Q: The target is an ASCH domain-containing protein from Alphaproteobacteria: MVAYSFTPRFEVPILEGRKTRTIRAIGRRRHARPGEELQLYVGMQTSACRLLARRSCSSVVPVRLVFGTAGLAELFEVDGAPIAPAAMEAFARADGFEDTGDMARFWFATHAKRGTAVVDFAGLMVSWA

The starting design is a 63-residue minibinder: MDIYKIAGKAFARLVEDGHDDFTEDDFDELVYLYKEGEPYEKLSDKLKKFYDVMKKVMKEEGY

Modelled complex:
């Protein structure tokens, strides 16, 4: 089994079934494989961080996210292929965001280098639905 | 000892102290490496900061 921790904002989207995946850096930790149990922890920036749910991993694929100036979603690549611009809003909602603007604000707040106007992230999309 | 509660408290302190560049990945990576027994010297400078606060919280909690 593999654990993934979330900020408190994702508790309700996870429980409602709206959030069905997470996008993570490769890093030095082990990532899940299809069929493996996922332990989803919530409240990671609080004293109340706890196990929220267990899910079964359905897929793990490479992902690239590019957000440009003013937080514009410029490119989402899944498994080496760009998704259609028309599909970007649904992609953001399946990751537990209200829209691509909400997603961009989150990614800039957590992944942008100071003094940059662009986020270009490459990692893994771990899905459970 | 509940490592997720300890790490959560440590992360909250980092945010309160103005460290706004720690991510969900940093949290999970530190918890994973801690459980695997990774030597402190092999942690990145960023994760060393998080680890130092986590050890303080452990000490305060009696561990």
């Amino acid at each position: 089994m593999v654990a993934y921790s979330f900020t408190p904002r994702f508790e309700v989207p996870i429980l409602e079934g709206r959030k069905t995946r997470t996008i993570r850096a490769i890093g030095r930790r082990r990532h899940a494989r299809p069929g493996e149990e996922l332990q989803l922890y919530v409240g990671m920036q609080t004293s109340a961080c706890r196990l929220l749910a267990r899910r079964s991993c359905s897929s793990v694929v490479p992902v690239r996210l590019v957000f440009g100036t003013a937080g514009l979603a410029e490119l989402f690549e899944v498994d080496g292929a760009p998704i259609a611009p028309a599909a970007m809003e649904a992609f953001a909602r399946a990751d537990g965001f209200e829209d691509t603007g909400d997603m961009a604000r989150f990614w800039f707040a957590t992944h942008a280098k100071r003094g940059t106007a662009v986020v270009d992230f490459a990692g893994l999309m771990v899905s459970w639905a | 000892m509940d490592i997720y509660k300890i790490a959560g408290k440590a992360f909250a302190r980092l945010v309160e102290d103005g460290h706004d560049d720690f991510t969900e990945d940093d949290f999970d990576e530190l918890v994973y490496l801690y459980k695997e027994g990774e030597p402190y010297e092999k942690l990145s400078d960023k994760l060393k900061k998080f680890y130092d606060v986590m050890k303080k919280v452990m000490k305060e909690e009696g561990y």

Where do they meet?

A: All structures and binding outcomes here are inferred by computation, not observed. The binder's second helix sets acidic side chains against target Ser5, Thr7, Arg24, Arg28 and Arg29. Its first helix lies along target Tyr41 and the loop from Met44 to Cys49.

Q: What does Asp25Ile do?

A: Binder Asp25 rests against target Arg24 and hydrogen-bonds to the Ala25 backbone. By the model, the mutant is far less likely to bind than the start. No reliable pose emerges; losing a hydrogen bond and a negative charge beside arginine may be why.

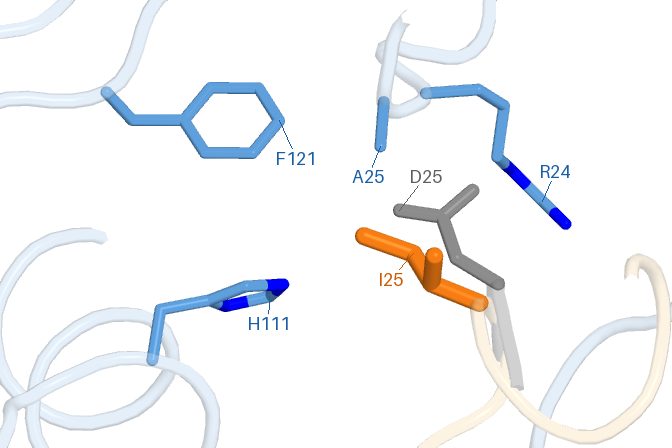
Asp25Ile, with the old side chain gray, the new one orange, and target Arg24, Ala25, His111 and Phe121 blue. Each close-up shows one of several predicted models, with close polar atoms joined by dashes; only those that persist from model to model count as bonds in the text.

Q: And Phe11Ile?

A: Binder Phe11 touches target Met44 and Gln45. This mutant is more likely to bind, by the model, and becomes the running best. Ile11 keeps only Gln45, while binder Tyr4 reaches target Ala3 and binder Glu24 adds a hydrogen bond to target Thr7. A smaller side chain may let the helices settle differently.

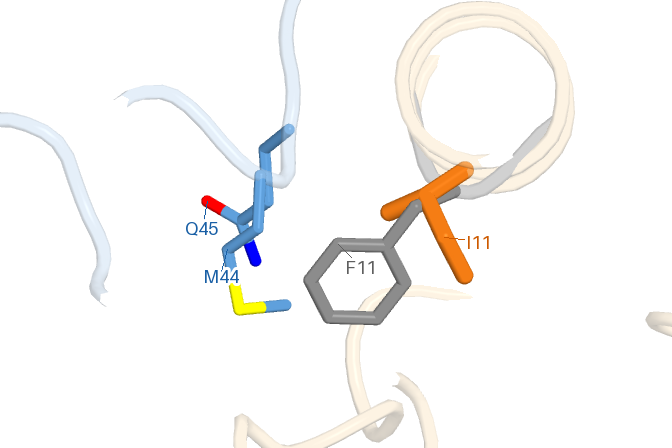
Phe11Ile beside target Met44 and Gln45.

Q: What about Phe27Val?

A: Binder Phe27 sits against target Ser5, Met44 and Cys49. The model makes binding far less likely than for the running best. Valine reaches only Met44, and is probably too short to fill the ring's space.

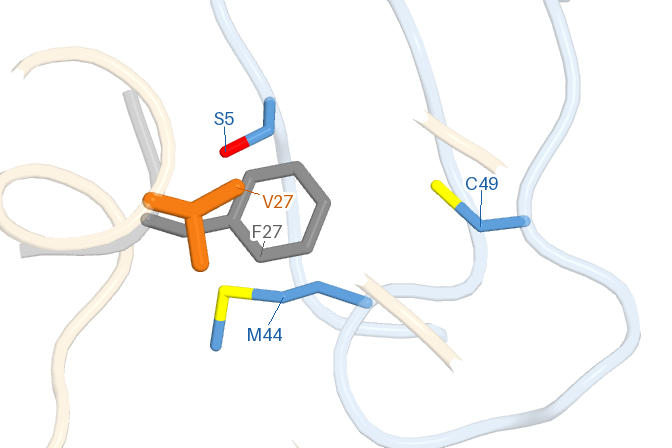
Phe27Val with target Ser5, Met44 and Cys49.

Q: How does Gly8Ala + Asp25Glu fare?

A: Binder Gly8 grazes the target's Met44 loop, and Asp25 bonds to target Ala25. Predicted binding becomes much less likely. Ala8 meets target Cys49, but Glu25 has no lasting contact. Its extra length may spoil the backbone bond, though the edits are not separated.

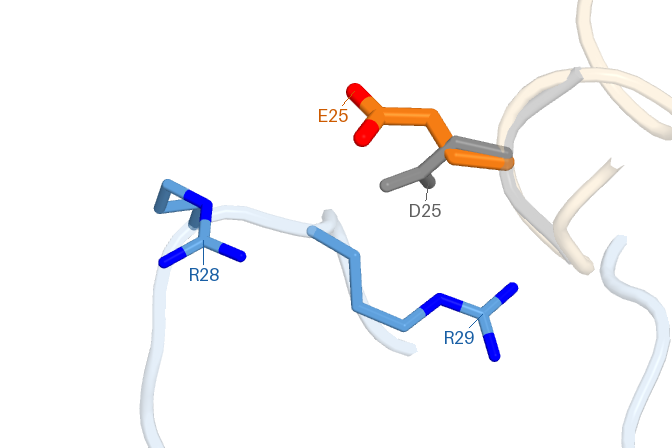
Asp25Glu near target Arg28 and Arg29, with the old binder overlaid on the new pose.

Q: What happens with Leu33Trp?

A: Binder Leu33 leans on target Arg28. The mutant is less likely to bind, by the model. Tryptophan still touches Arg28, but binder Glu29 stops packing there and binder Lys42 loses its backbone hydrogen bond to it, suggesting that the bulky ring disturbs its neighbours.

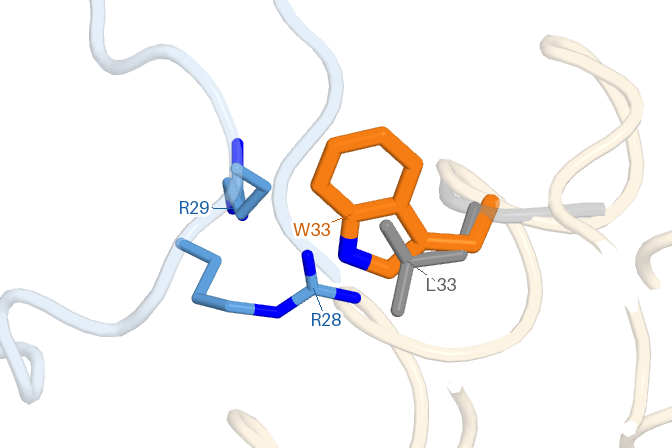
Leu33Trp beside target Arg28 and Arg29.

Q: And Tyr4His + Val15Met?

A: Binder Tyr4 touches target Ala3 and Tyr41, while Val15 has no regular partner. The model finds this pair more likely to bind, so both join Ile11 in the running best. His4 keeps Tyr41, and Met15 reaches target Gln45. Methionine's length may help, but either edit could be responsible.

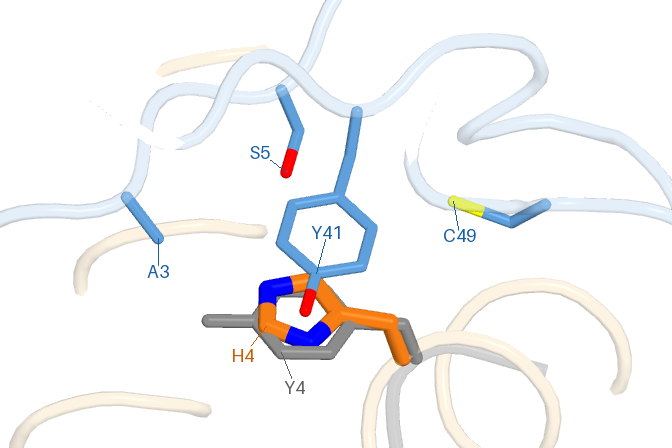
Tyr4His with target Ala3, Ser5, Tyr41 and Cys49.

Q: What of Ala12Lys + Lys56Glu + Glu61Asp?

A: Binder Ala12 touches target Thr46; the other two, in the third helix, make no lasting target contact. Binding is about as likely as before, by the model, and the running best stands. Lys12 keeps Thr46, and binder Lys9 gains a backbone-to-backbone hydrogen bond with it, without evident benefit.

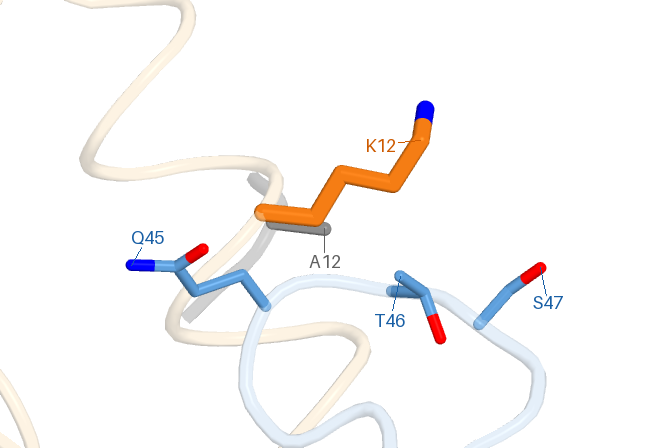
Ala12Lys beside target Gln45, Thr46 and Ser47.

Q: How about Lys5Ile + Leu43Val?

A: Binder Lys5 only brushes target Ser47 and Cys49, as Leu43 does target Arg28. The model rates the mutant far less likely to bind. Both replacements remain marginal, and binder Glu24 loses its packing against target Arg24. The contacts hardly explain so large a drop.

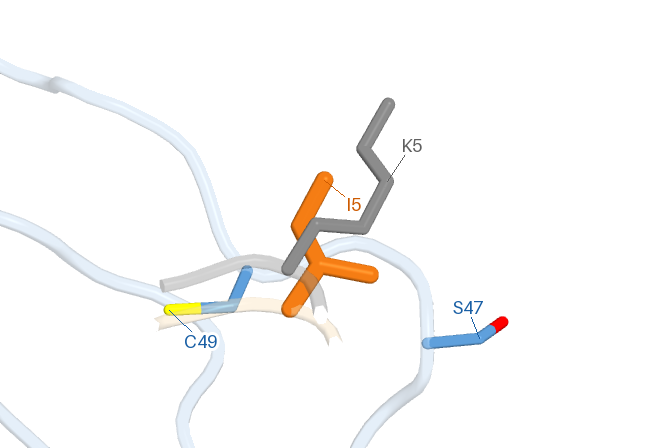
Lys5Ile near target Ser47 and Cys49.

Q: What does Lys5Asp + Ala12Ile + Glu29Gln do?

A: Binder Lys5 and Ala12 border the target's Met44 loop, and Glu29 hydrogen-bonds to the backbone of target Arg28. Binding is far less likely, by the model, which cannot place the binder reliably. Losing an acid near the arginines could matter, as could either other edit.

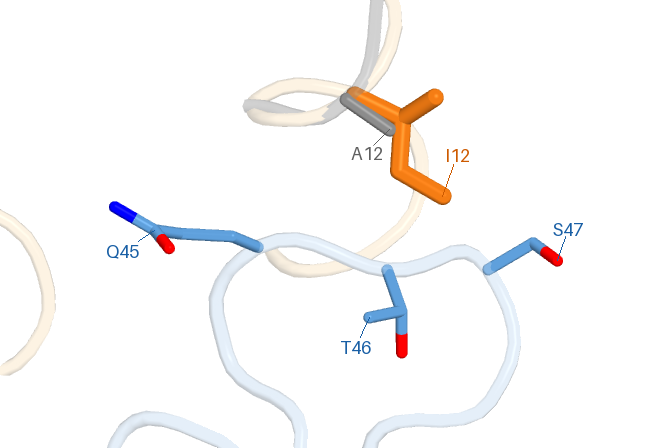
Ala12Ile overlaid on the earlier pose, near target Gln45, Thr46 and Ser47.

Q: And Asp25Glu + Phe27Ser + Asp28Glu?

A: Binder Asp25 bonds to target Ala25, and Phe27 covers target Ser5 and Met44. Binder Asp28 hydrogen-bonds to Ser5 and forms salt bridges with target Arg24 and Arg29. The prediction makes this mutant much less likely to bind. It has no dependable pose despite unchanged charges, so shape probably matters too.

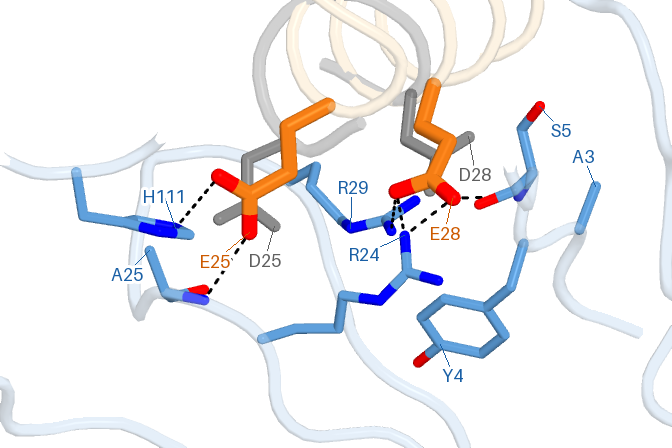
Asp28Glu and Asp25Glu with target Ser5, Arg24, Ala25 and Arg29.

Q: What about Asp28Asn alone?

A: Besides its salt bridges, binder Asp28 touches target Tyr4 and bonds to both backbone and side chain of Ser5. By the model, binding becomes far less likely, and no trustworthy pose remains. Asparagine is nearly the same size but neutral, which suggests the carboxylate itself is needed between the arginines.

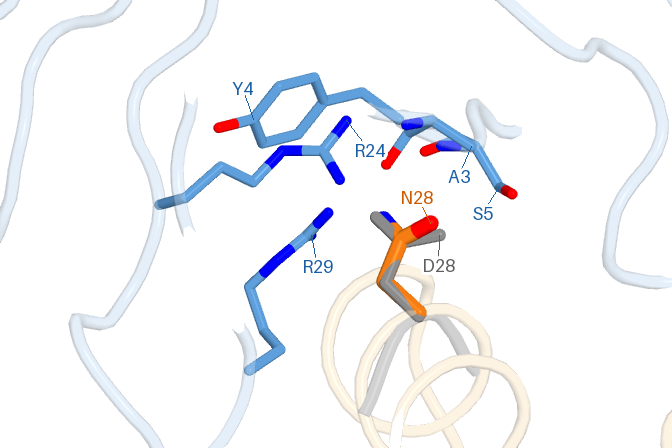
Asp28Asn overlaid on the earlier pose, with target Tyr4, Ser5, Arg24 and Arg29.

Q: How does Ala12Lys + Asp20Asn + Thr23Ser fare?

A: Binder Ala12 touches target Thr46, Thr23 touches target Thr110, and Asp20 currently has no stable partner. The mutant is more likely to bind, by the model, and all three edits enter the running best. Lys12 and Ser23 keep those contacts, Asn20 skims target Ala109, and binder Lys9 gains the backbone bond to Thr46. That bond appeared earlier without a gain, so the two loop edits may contribute, but neither is isolated.

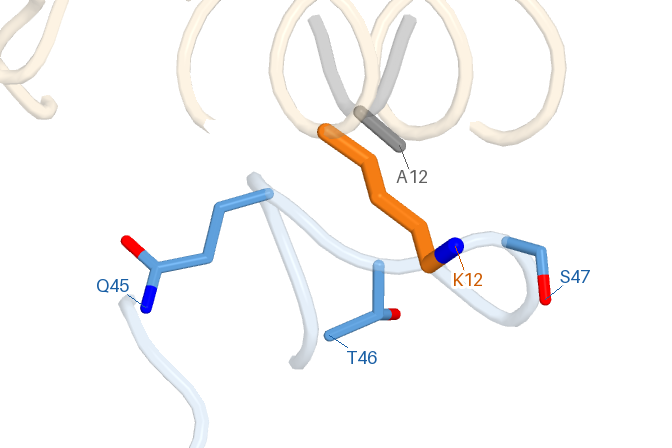
Ala12Lys with target Gln45, Thr46 and Ser47.

Q: And His4Gln + Lys9His + Phe27Leu?

A: Binder His4 touches target Tyr41, Lys9 meets target Thr46 and Ser47, and Phe27 spans target Ser5, Met44 and Cys49. The model judges binding less likely. Gln4 and His9 preserve their contacts, while Leu27 loses Cys49, hinting again that the ring fills this space better.

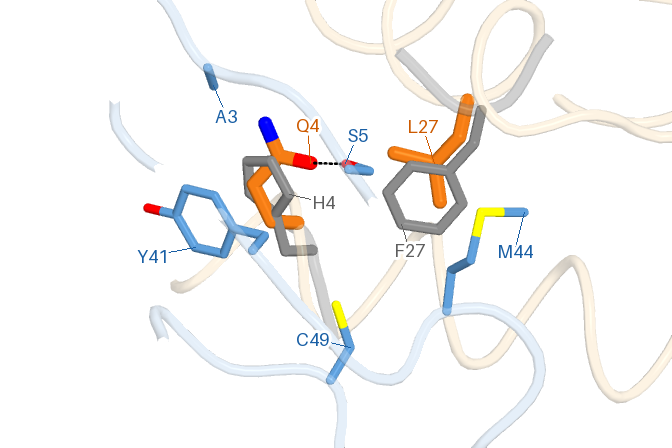
His4Gln and Phe27Leu with target Ser5, Tyr41, Met44 and Cys49.

Q: What happens with Ser23Asp + Glu24Ala + Lys42His?

A: Binder Ser23 touches target Thr110, and the Lys42 backbone bonds to target Arg28. Binder Glu24 lies against target Phe6 and Met44, bonds to the Thr7 backbone and pairs with Arg24. This mutant is far less likely to bind, by the model, and its placement is uncertain. Alanine cannot make glutamate's polar contacts, one plausible cause.

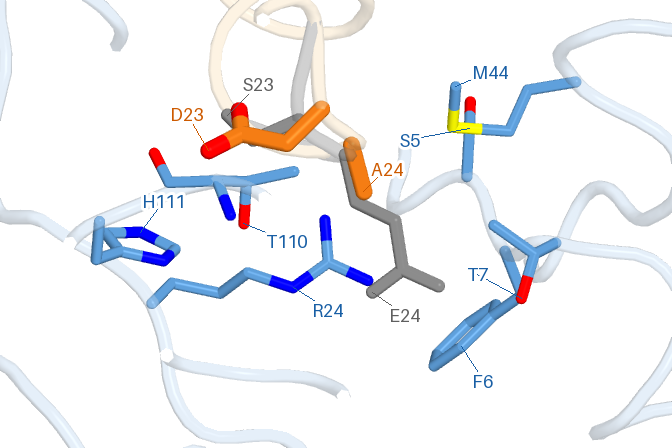
Glu24Ala and Ser23Asp overlaid on the earlier pose, with target Phe6, Thr7, Arg24 and Thr110.

Q: What of Asp25Asn + Tyr32Ile?

A: Binder Asp25 meets target Arg24 and Ala25, while Tyr32 lies across target Arg28, Arg29 and Arg30. Modelled binding is much less likely. Asn25 keeps its contacts, including the backbone bond, but Ile32 retains only Arg29. The lost charge, the lost aromatic surface or both may be responsible.

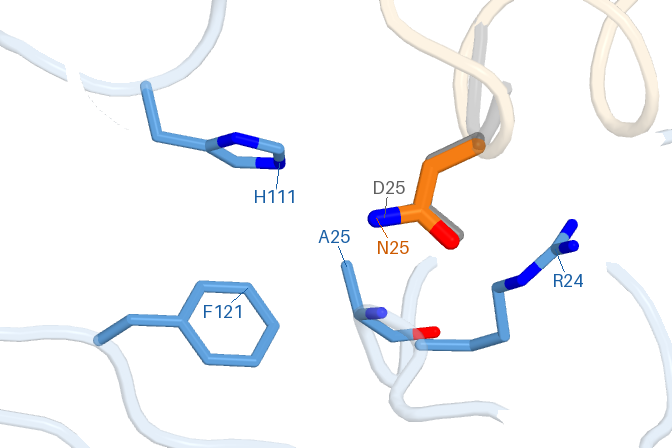
Asp25Asn beside target Arg24 and Ala25.

Q: How about Ile11Met + Met15Val?

A: Both binder residues touch target Gln45. The model finds the mutant about equally likely to bind, leaving the running best unchanged. Both replacements keep Gln45, and Met11 adds target Met44. This patch may accept various nonpolar side chains, or the edits may offset each other.

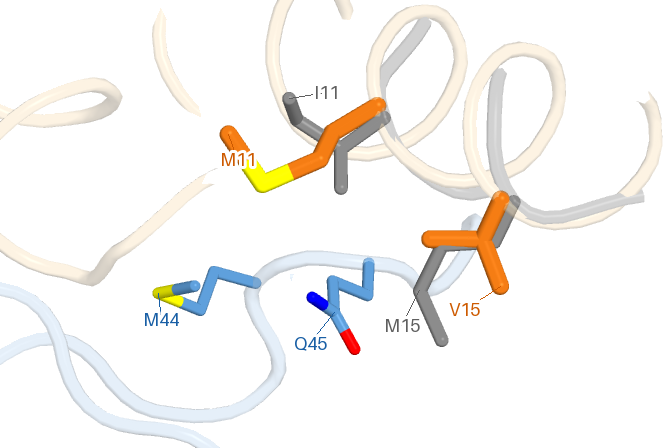
Ile11Met and Met15Val with target Met44 and Gln45.

Q: And Gly8Ala + Phe27Val?

A: Binder Gly8 lightly contacts target Gln45, Thr46 and Cys49; Phe27 covers target Ser5, Met44 and Cys49. Binding is less likely, by the model. Ala8 presses against Met44 and Cys49, Val27 misses Cys49, and binder Lys9 loses its bond to Thr46. The added methyl apparently cannot replace the ring.

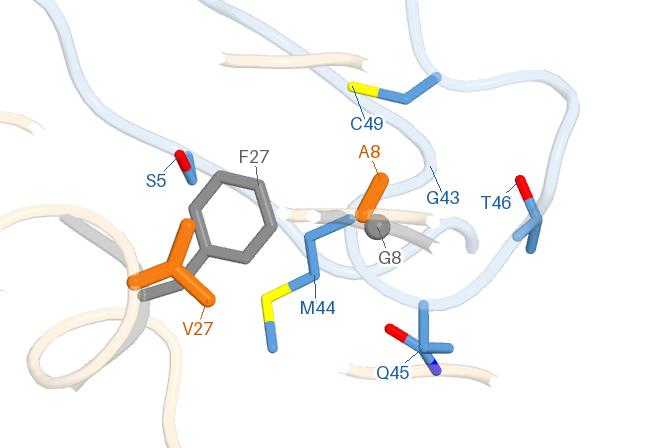
Gly8Ala and Phe27Val with target Ser5, Met44, Thr46 and Cys49.

Q: What does Gly8Ala + Glu24Phe + Tyr32Glu do?

A: Binder Gly8 skirts the target's Met44 loop, Glu24 bonds to target Thr7 and Arg24, and Tyr32 covers target Arg28 through Arg30. The model makes this mutant far less likely to bind. It yields no reliable pose; losing the Glu24 salt bridge may contribute, though the edits cannot be disentangled.

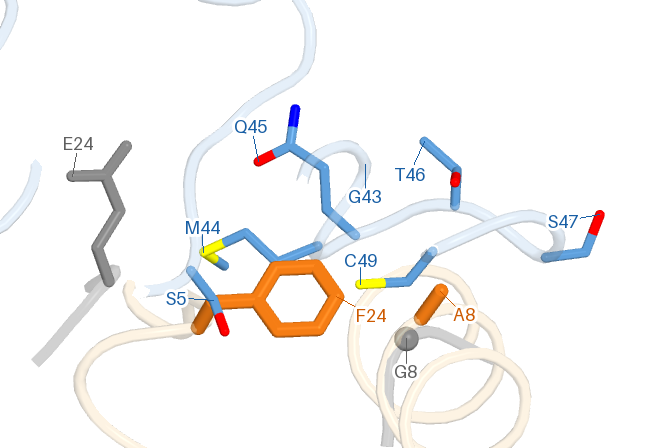
Glu24Phe and Gly8Ala overlaid on the earlier pose, with target Ser5, Met44, Gln45 and Cys49.

Q: Which design is best overall?

A: The one carrying Tyr4His + Phe11Ile + Ala12Lys + Val15Met + Asp20Asn + Thr23Ser: MDIHKIAGKAIKRLMEDGHNDFSEDDFDELVYLYKEGEPYEKLSDKLKKFYDVMKKVMKEEGY

By the model, it is far more likely to bind than the start, and its interface is confidently predicted.

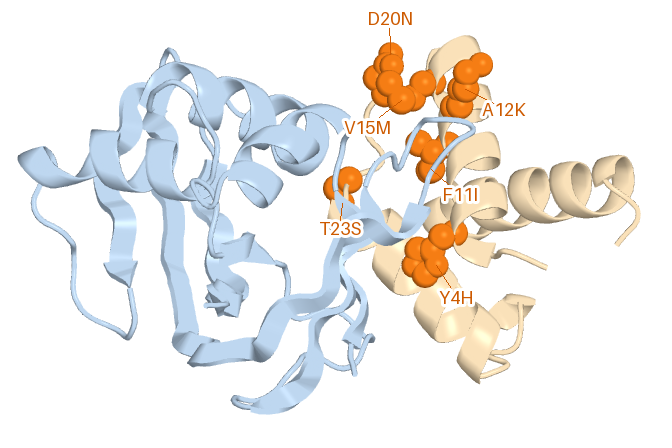
The final complex, with the target pale blue, the binder pale orange, and side chains that differ from the start as orange spheres.

Q: What does this target want from a binder?

A: The predictions favor an acidic second helix facing the target's arginines and exposed backbone. Binder Asp28 and Asp25 have the clearest support, with Glu24 and Glu29 implicated only through combined edits. They also favor binder Phe27 against target Ser5, Met44 and Cys49, leucine over tryptophan at binder position 33, and probably Tyr32 across the arginine loop.

The predicted gains come around that core: on the binder, Ile11 in place of phenylalanine, His4 with Met15, and Lys12 with Asn20 and Ser23. The predictions argue against neutralizing or lengthening the central aspartates, shrinking Phe27, or crowding target Arg28. Binder Lys5 and Gly8 seem safest left alone, although neither is ever changed by itself.